The target is ribosome-binding factor A from Bradyrhizobium sp., a bacterial protein that helps the small ribosomal subunit mature. The site is a patch of beta strands with neighboring loops and helices, rich in charged side chains.

Target sequence: MPRHHQRGSAASGGSQRQLRVAETVRHAVADILSQGSAHDPDLEGHIITVPEVRMSPDLKLATIYIMPLGGRDTDVVLAALERNKKFLRGEVARRVNLKFAPDIRFRVDERFDEAERIEKLLRTPAVQRDLNSDLEES

The binder is an antibody Fv, numbered sequentially along each chain. Its residues are marked VH or VL, and unmarked residues are the target's. All structures and outcomes here are computed by a structure prediction model, so real binding may differ.

Starting design: VH: QVQLVQSGAEVKKPGASVKVSCKASGYTFTDHAINWVRQAPGQGLEWMGEILLTRGTTYYDEKFQGRVTMTRDTSISTAYMELSRLRSDDTAVYYCARAKNNSHHPFAYWGQGTTVTVSS VL: DIQMTQSPSFLSASVGDRVTITCRASQSIGTLLAWYQQKPEKAPKRLIYKASNLQSGVPSRFSGSGSGTEFTLTISSLQPEDFATYYCQQSYSDPATFGQGTKLEIK

The predicted pose of the binder on its target:
């Protein structure tokens, strides 16, 4: 069994801490979304996975990559995540051991091929059909 | 009619600092991040960093970490970029730019640019 | 960081020609790529977002295509006002990186 985490450089340990905090944030957000804890119809009506989180080097910003069911309604889901941002930051703060909760932002994860997207979606607790796409860039 | 209006040209000596302003209008200032991009004479575009305006959270390119500070004043819808310990190779046009829908999309709106010249 | 590599670095063509500029990402960025046009002493102007979506007000002779790591900008019938430098940019991950640019010279 190969070791899963690449030894980041031994530099200062900052990149190792970024990876550990990122995984804690990823797990927290994934749990909150799967359990419907935000109580938002546009989040509860969608199945959203969180494939990755990336932390800024100073740990003050978390970029949370999301993948909604079928790749549709990304604008609706992103808007719902933004309006619940304060709640989500609070939940993240409770789970990470940092002096201040990181600021957060959301992006759609477009790196996975179609087969991987479908497989991830089928693993979620519930399935919901995508809604219409946006009229603008978002 | 989104507009980003930047402060005027600056001439600085090596070792000094420069602070460029970017006043936004035509939208709700805090809804969108401001990015800073520079372009040295005859060169391409170089992203410097961004500031998320609700909380003032920043993310800088590693090249500028420790020399750049991005701030904002939400009461006057103005973002700032300060670059310290200037060198001659910091001579460039500095742009502020905004994505149409925050962080996810590339820069639809650009300021007019601010020329900063660093010379002995 | 995601590296963006444009080719060619400069291109000379006649009015009416079909012109193609390519951009390669060092890793997949899905469709989160934009194309910009920059004329001398002007700020960049966005032409294309999300790889293939034409910005409102941009002439239909401009089109974009690609996904993953390989992208193209096409000008189907070159016009005199298309003299400019063209940049691609990925917006998938930080830092948002630009290609090196392609300088297009007319005639």
């Amino acid at each position: 069994m190969p070791r899963h985490h690449q030894r980041g450089s031994a530099a200062s340990g900052g990149s190792q801490r970024q990876l550990r905090v990122a995984e804690t944030v990823r797990h927290a957000v994934a749990d909150i979304l799967s359990q419907g804890s935000a109580h938002d119809p546009d989040l509860e009506g969608h199945i959203i996975t969180v494939p990755e989180v990336r932390m800024s080097p100073d740990l003050k910003l978390a970029t949370i990559y999301i993948m909604p069911l079928g790749g549709r309604d990304t604008d609706v889901v992103l808007a719902a995540l933004e309006r619940n941002k304060k709640f989500l930051r609070g939940e993240v703060a409770r789970r990470v051991n940092l002096k201040f909760a990181p600021d957060i932002r959301f992006r759609v994860d477009e790196r996975f091929d179609e087969a991987e997207r479908i497989e991830k979606l089928l693993r979620t607790p519930a399935v919901q059909r995508d809604l219409n796409s946006d009229l603008e860039e978002s | 009619q989104v507009q980003l209006v930047q402060s005027g040209a600056e001439v600085k000596k090596p070792g000094a600092s420069v602070k460029v302003s970017c006043k936004a209008s035509g939208y709700t200032f805090t809804d969108h991040a401001i990015n800073w991009v520079r372009q040295a004479p005859g060169q391409g575009l170089e992203w410097m960093g961004e500031i998320l305006l609700t909380r003032g959270t920043t993310y800088y390119d590693e090249k500028f970490q420790g020399r750049v500070t991005m701030t904002r004043d939400t009461s006057i819808s103005t973002a700032y970029m300060e670059l310290s310990r200037l060198r001659s190779d910091d001579t460039a046009v500095y742009y502020c730019a905004r994505a149409k829908n925050n962080s996810h999309h590339p820069f639809a709106y650009w300021g007019q640019g601010t020329t900063v010249t660093v010379s002995s | 960081d995601i590296q963006m590599t444009q080719s060619p670095s400069f291109l000379s063509a006649s009015v009416g020609d079909r012109v193609t500029i390519t951009c390669r990402a060092s890793q997949s960025i899905g469709t989160l790529l934009a194309w910009y046009q920059q004329k001398p002493e002007k700020a960049p102007k966005r032409l294309i977002y999300k790889a293939s979506n034409l910005q409102s007000g941009v002439p239909s002779r401009f089109s974009g295509s690609g996904s993953g790591t390989e992208f193209t900008l096409t000008i189907s019938s070159l016009q005199p006002e298309d003299f400019a430098t063209y940049y691609c940019q990925q917006s998938y991950s930080d830092p948002a990186t630009f290609g090196q640019g392609t300088k297009l010279e007319i005639k």

At the start, VH E50 and VL D94 form salt bridges with R105, and VL D94 also pairs with R107. VH L52, VH T57 and VH Y59 gather around L61, while VL Y92 lies against Y65 and R111.

The first design combines VH A108->K, VL S93->W and VL D94->R. The alanine grazes E137, the serine hydrogen-bonds to R54, and the aspartate bridges R105 and R107. The result is a large predicted loss, and the binder cannot be placed reliably. An arginine facing two target arginines probably repels them, though the other mutations may share the blame.

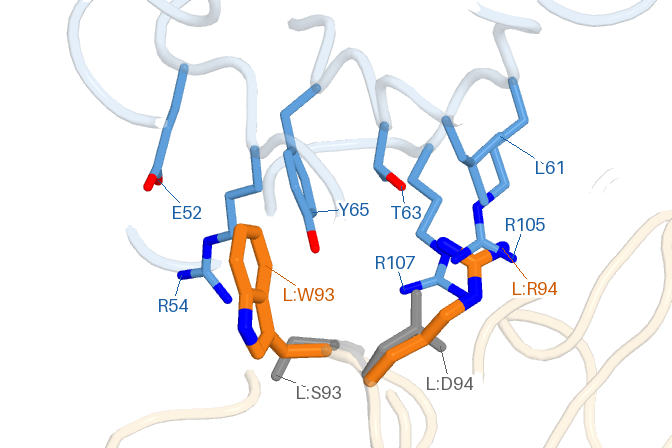
VL S93->W and VL D94->R are overlaid on the earlier pose near R54, R105 and R107, with old side chains gray, new ones orange and target residues blue. Dashes in these pictures mark polar contacts in a single prediction; the text counts only contacts that most of the models share.

VH S103->H, also made on the starting design, replaces a CDR-H3 serine that brushes R105 and R107. It is predicted to bind better and becomes the best design so far. The binder shifts, leaving the histidine in light contact with L78, R107, V108 and E110. Such faint contacts do not explain the gain by themselves.

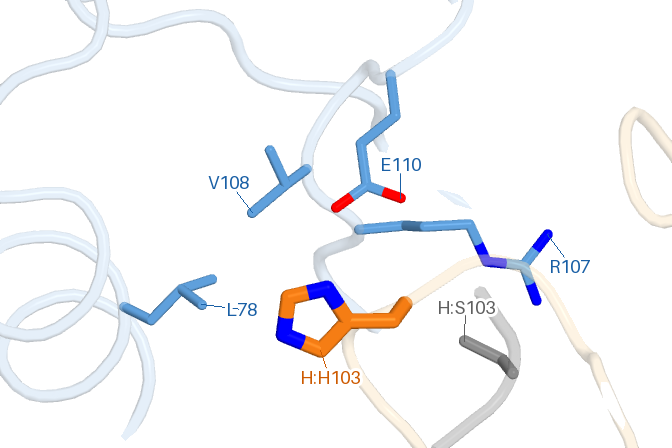
VH S103->H is shown in the new pose with L78, R107, V108 and E110.

VL G30->Y puts a ring where a CDR-L1 glycine only just reaches R111. Predicted affinity is about the same, and the mutation is not kept. In a shifted pose, the tyrosine rests on R111 and F112, while the backbone of VL Y92 trades its hydrogen bond with Y65 for one with R54. The gains and losses may cancel.

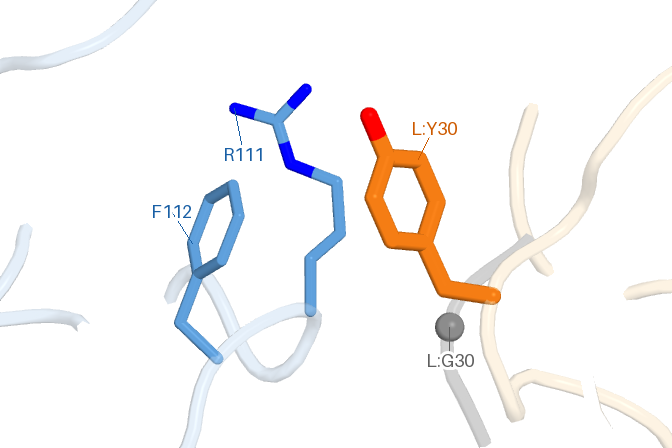
VL G30->Y is shown beside R111 and F112.

VL S91->Y enlarges a CDR-L3 serine that has no consistent target contact. This design ranks lower. The tyrosine finds no partner either, yet the pose moves, so its bulk may disturb the loop indirectly.

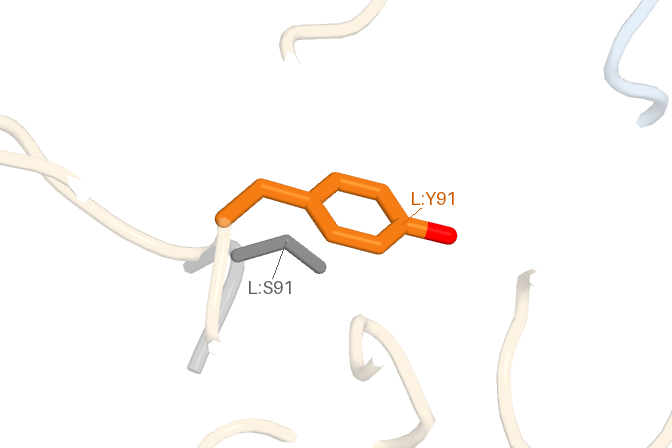
VL S91->Y is shown with no target residue close enough to draw.

The next design carries VH E50->Q, VH N102->F and VL Q27->W. The glutamate pairs with R105, the asparagine hydrogen-bonds to E82 and the F106 backbone, and the glutamine has no regular partner. It is predicted to bind far worse, and no trustworthy pose emerges. Removing a charge and a hydrogen-bonding amide is a plausible cause, but the effects cannot be separated.

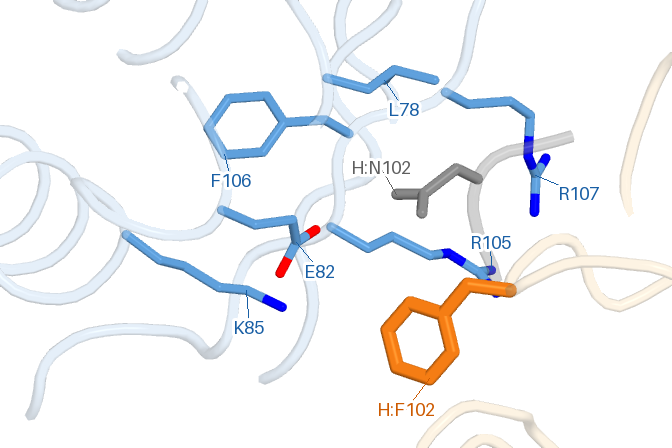
VH N102->F is overlaid on the earlier pose near L78, E82 and F106.

VH A33->D, VL I29->E and VL D94->E come together. The alanine in CDR-H1 and the isoleucine in CDR-L1 make no lasting contact, while the aspartate pairs with R105 and R107. The combination is a predicted gain, and it joins VH H103 in the best design so far. VH D33 adds a salt bridge to R105, VL E94 holds both arginines, and VL E29 grazes R111. Hydrogen bonds also appear from the VH H103 backbone to R107 and from VL Y92 to E52. Extra negative charge likely suits this basic patch, although no single mutation can take the credit.

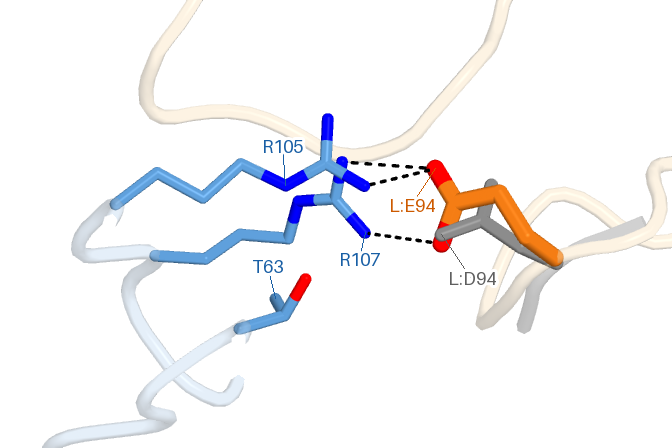
VL D94->E is shown with T63, R105 and R107.

On that background come VH R55->A, VL G30->S and VL K50->R. The arginine pairs with D103 while sitting near the like-charged R89, the glycine brushes R111, and the lysine pairs with E110. The design ranks far lower, with a pose too uncertain to read. Losing the bridge to D103 may outweigh any relief from R89, but the VL mutations could also contribute.

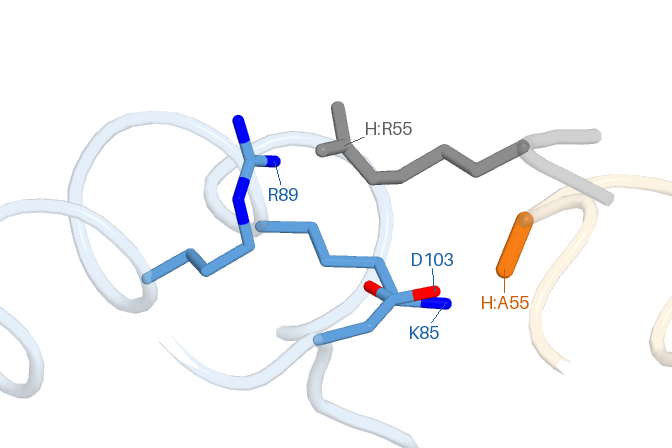
VH R55->A is overlaid on the earlier pose near K85, R89 and D103.

Another design joins VL G30->E, VL T31->N and VL Y92->A. The glycine skims R111, and the threonine skims E110 and D113. The tyrosine lies against Y65 and R111 and hydrogen-bonds to E52 and, through its backbone, Y65. Predicted affinity is much lower. Alanine hardly reaches Y65 or R111, the binder shifts, and VH N102 and VH H103 lose their hydrogen bonds. The missing ring is a likely contributor.

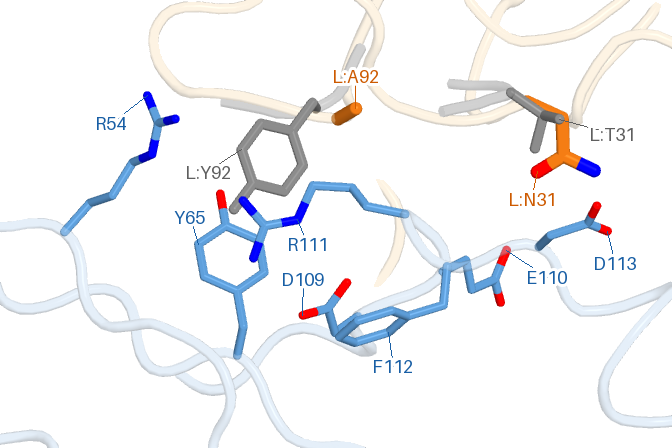
VL Y92->A and VL T31->N are shown with Y65, E110, R111 and D113.

VH H105->N changes a CDR-H3 histidine that hydrogen-bonds to R107. The design ranks about level, so the histidine stays. Asparagine makes no stable contact, and the VH H103 backbone also lets go of R107, which suggests that these two bonds contribute little.

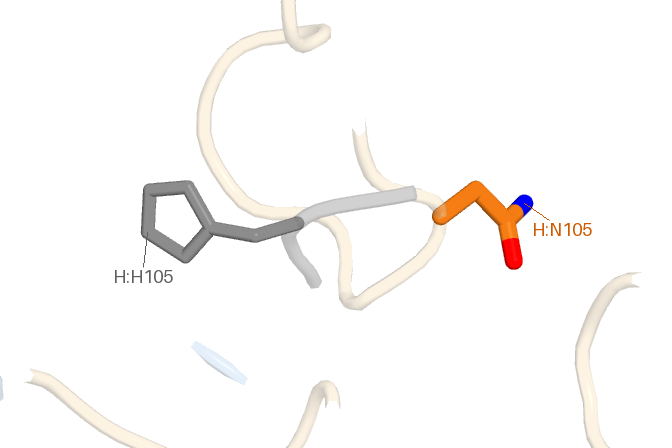
VH H105->N is shown in the new pose with no target residue close enough to draw.

VL Y92->D alone replaces the tyrosine that engages E52, Y65 and R111. It is expected to hurt. The aspartate makes only a backbone hydrogen bond to R54, and in the altered pose VH Y59 leaves S56 and L61 while VH R55 loses its salt bridge. As the alanine design suggested, this position seems to need a broad ring, and a nearby arginine is not enough to make an acid suitable.

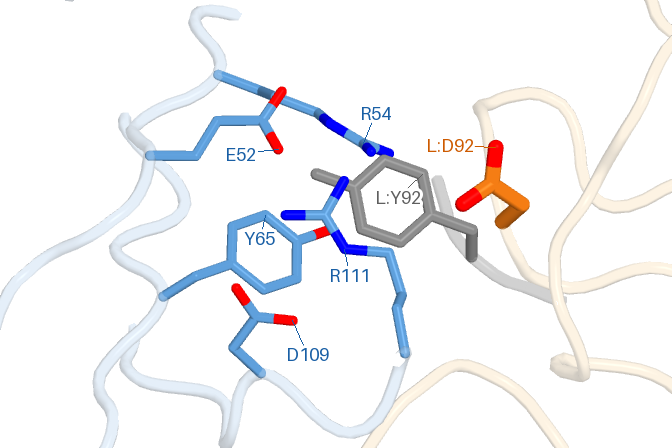
VL Y92->D is shown with E52, R54, Y65 and R111.

VL E94->Y exchanges the glutamate bridging R105 and R107 for a neutral aromatic. The predicted loss is large. Tyrosine sits against T63 and R105 and hydrogen-bonds to the latter, but both salt bridges vanish, and the shifted binder gives up the hydrogen bonds of VH N102. Packing apparently cannot replace negative charge here.

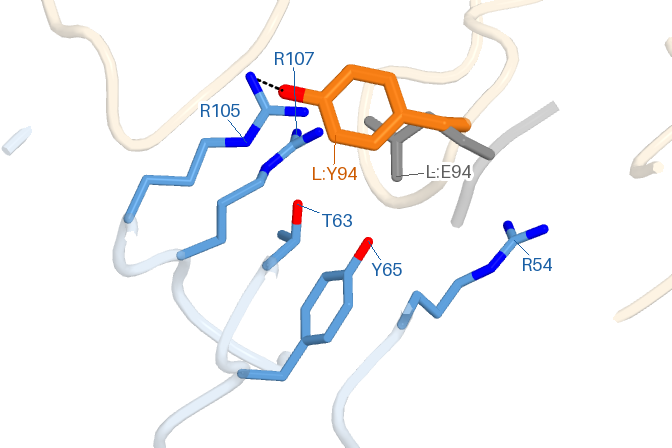
VL E94->Y is shown with T63, R105 and R107.

VH D33->E, VH E50->I and VH N102->V alter both VH acids that pair with R105, along with the asparagine bonded to E82 and F106. This design is predicted to bind worse. VH E33 and VH I50 scarcely meet R105, valine merely leans on E82, and other CDR-H3 hydrogen bonds disappear as the pose moves. A looser hold on R105 is probably part of the cost.

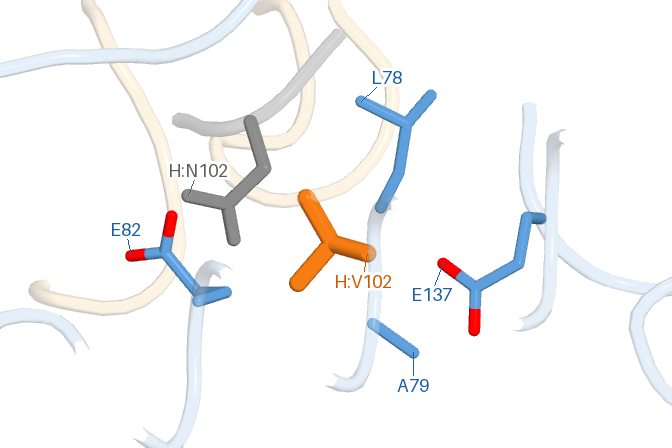
VH N102->V is shown in the new pose with L78, A79 and E82.

Next are VH T58->R, VL T31->N and VL E94->D. The VH threonine grazes D58, the VL threonine grazes E110 and D113, and the glutamate bridges R105 and R107. The design ranks much lower. The new residues make similar contacts, including both salt bridges, so the cause is unclear. The pose does shift, however, and VL Y92 no longer rests on Y65. The shorter acid may seat the binder differently.

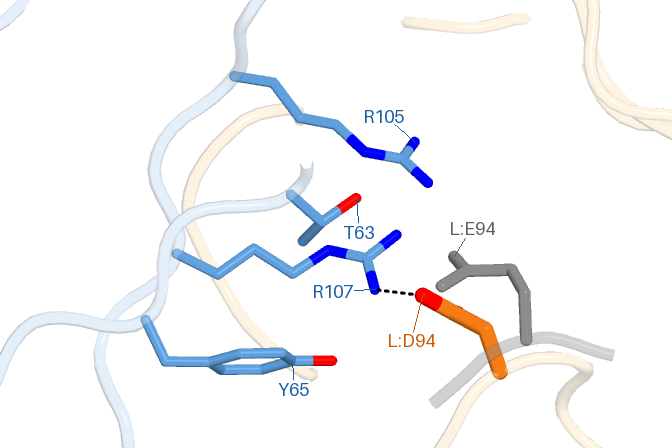
VL E94->D is shown with T63, Y65, R105 and R107.

VL T31->Q lengthens the CDR-L1 threonine at the fringe of E110 and D113. Predicted affinity is essentially unchanged, and the mutation is not carried forward. Glutamine lies against R111 and F112 and hydrogen-bonds to the backbone of that target loop, while VH H103 and VH H105 lose their bonds to R107. New contacts at this edge seem to add little overall.

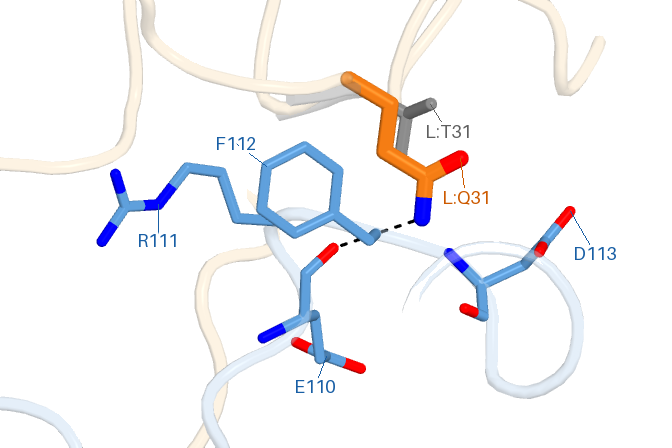
VL T31->Q is shown with E110, R111, F112 and D113.

VH H103->S, VL E29->I and VL E94->D restore three starting residues. The histidine's backbone bonds to R107, VL E29 brushes R111, and VL E94 pairs with R105 and R107. Together they bring a large predicted loss. Aspartate keeps both bridges, but VH R55 loses its bridge to D103 and VH N102 its hydrogen bonds. VH D33, the only mutation left, evidently cannot sustain the gains alone. Both designs that shorten VL E94 rank far lower, which hints that reach matters, though neither isolates it.

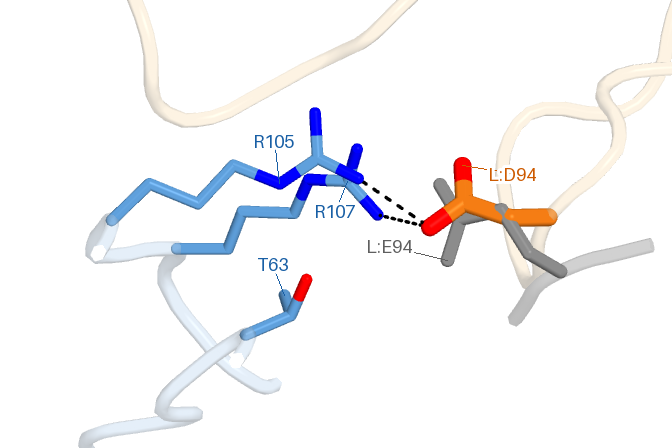
VL E94->D is shown beside T63, R105 and R107.

VH T54->E adds an acid at a CDR-H2 position with no settled target contact. It is expected to make little difference and is not kept. The glutamate only skims K85, probably too loosely to matter, and VH H103 and VH H105 again release R107.

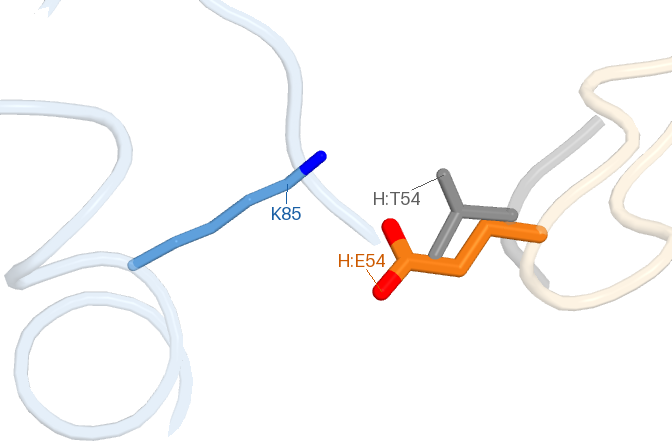
VH T54->E is shown near K85.

The best design overall carries VH A33->D, VH S103->H, VL I29->E and VL D94->E. It is predicted to bind far better than the start, with moderate confidence in the modelled interface.

Final design: VH: QVQLVQSGAEVKKPGASVKVSCKASGYTFTDHDINWVRQAPGQGLEWMGEILLTRGTTYYDEKFQGRVTMTRDTSISTAYMELSRLRSDDTAVYYCARAKNNHHHPFAYWGQGTTVTVSS VL: DIQMTQSPSFLSASVGDRVTITCRASQSEGTLLAWYQQKPEKAPKRLIYKASNLQSGVPSRFSGSGSGTEFTLTISSLQPEDFATYYCQQSYSEPATFGQGTKLEIK

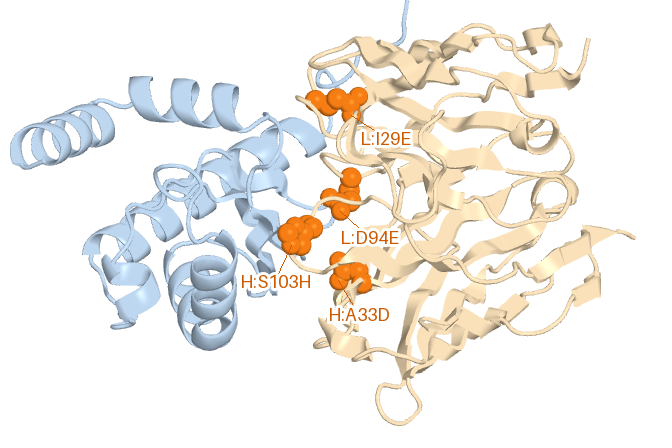
The final complex is shown with the target pale blue, the binder pale orange and the side chains that differ from the start as orange spheres.

The predictions favor a binder that meets R105 and R107 with acids: aspartate at VH 33, glutamate at VH 50 and an acid at VL 94, probably best as glutamate. They also favor tyrosine at VL 92 against Y65 and R111, histidine over serine at VH 103, and serine over bulky tyrosine at VL 91. The amide of VH N102 and the salt bridge from VH R55 to D103 look worth keeping, though both residues were changed only alongside others. VH L52, VH T57 and VH Y59 cover L61 in the model but remain untested.

The changes to avoid are those that strip negative charge from around R105 and R107 or take the ring from VL 92. Extra contacts from VL 30, VL 31 or VH 54 bring no predicted gain.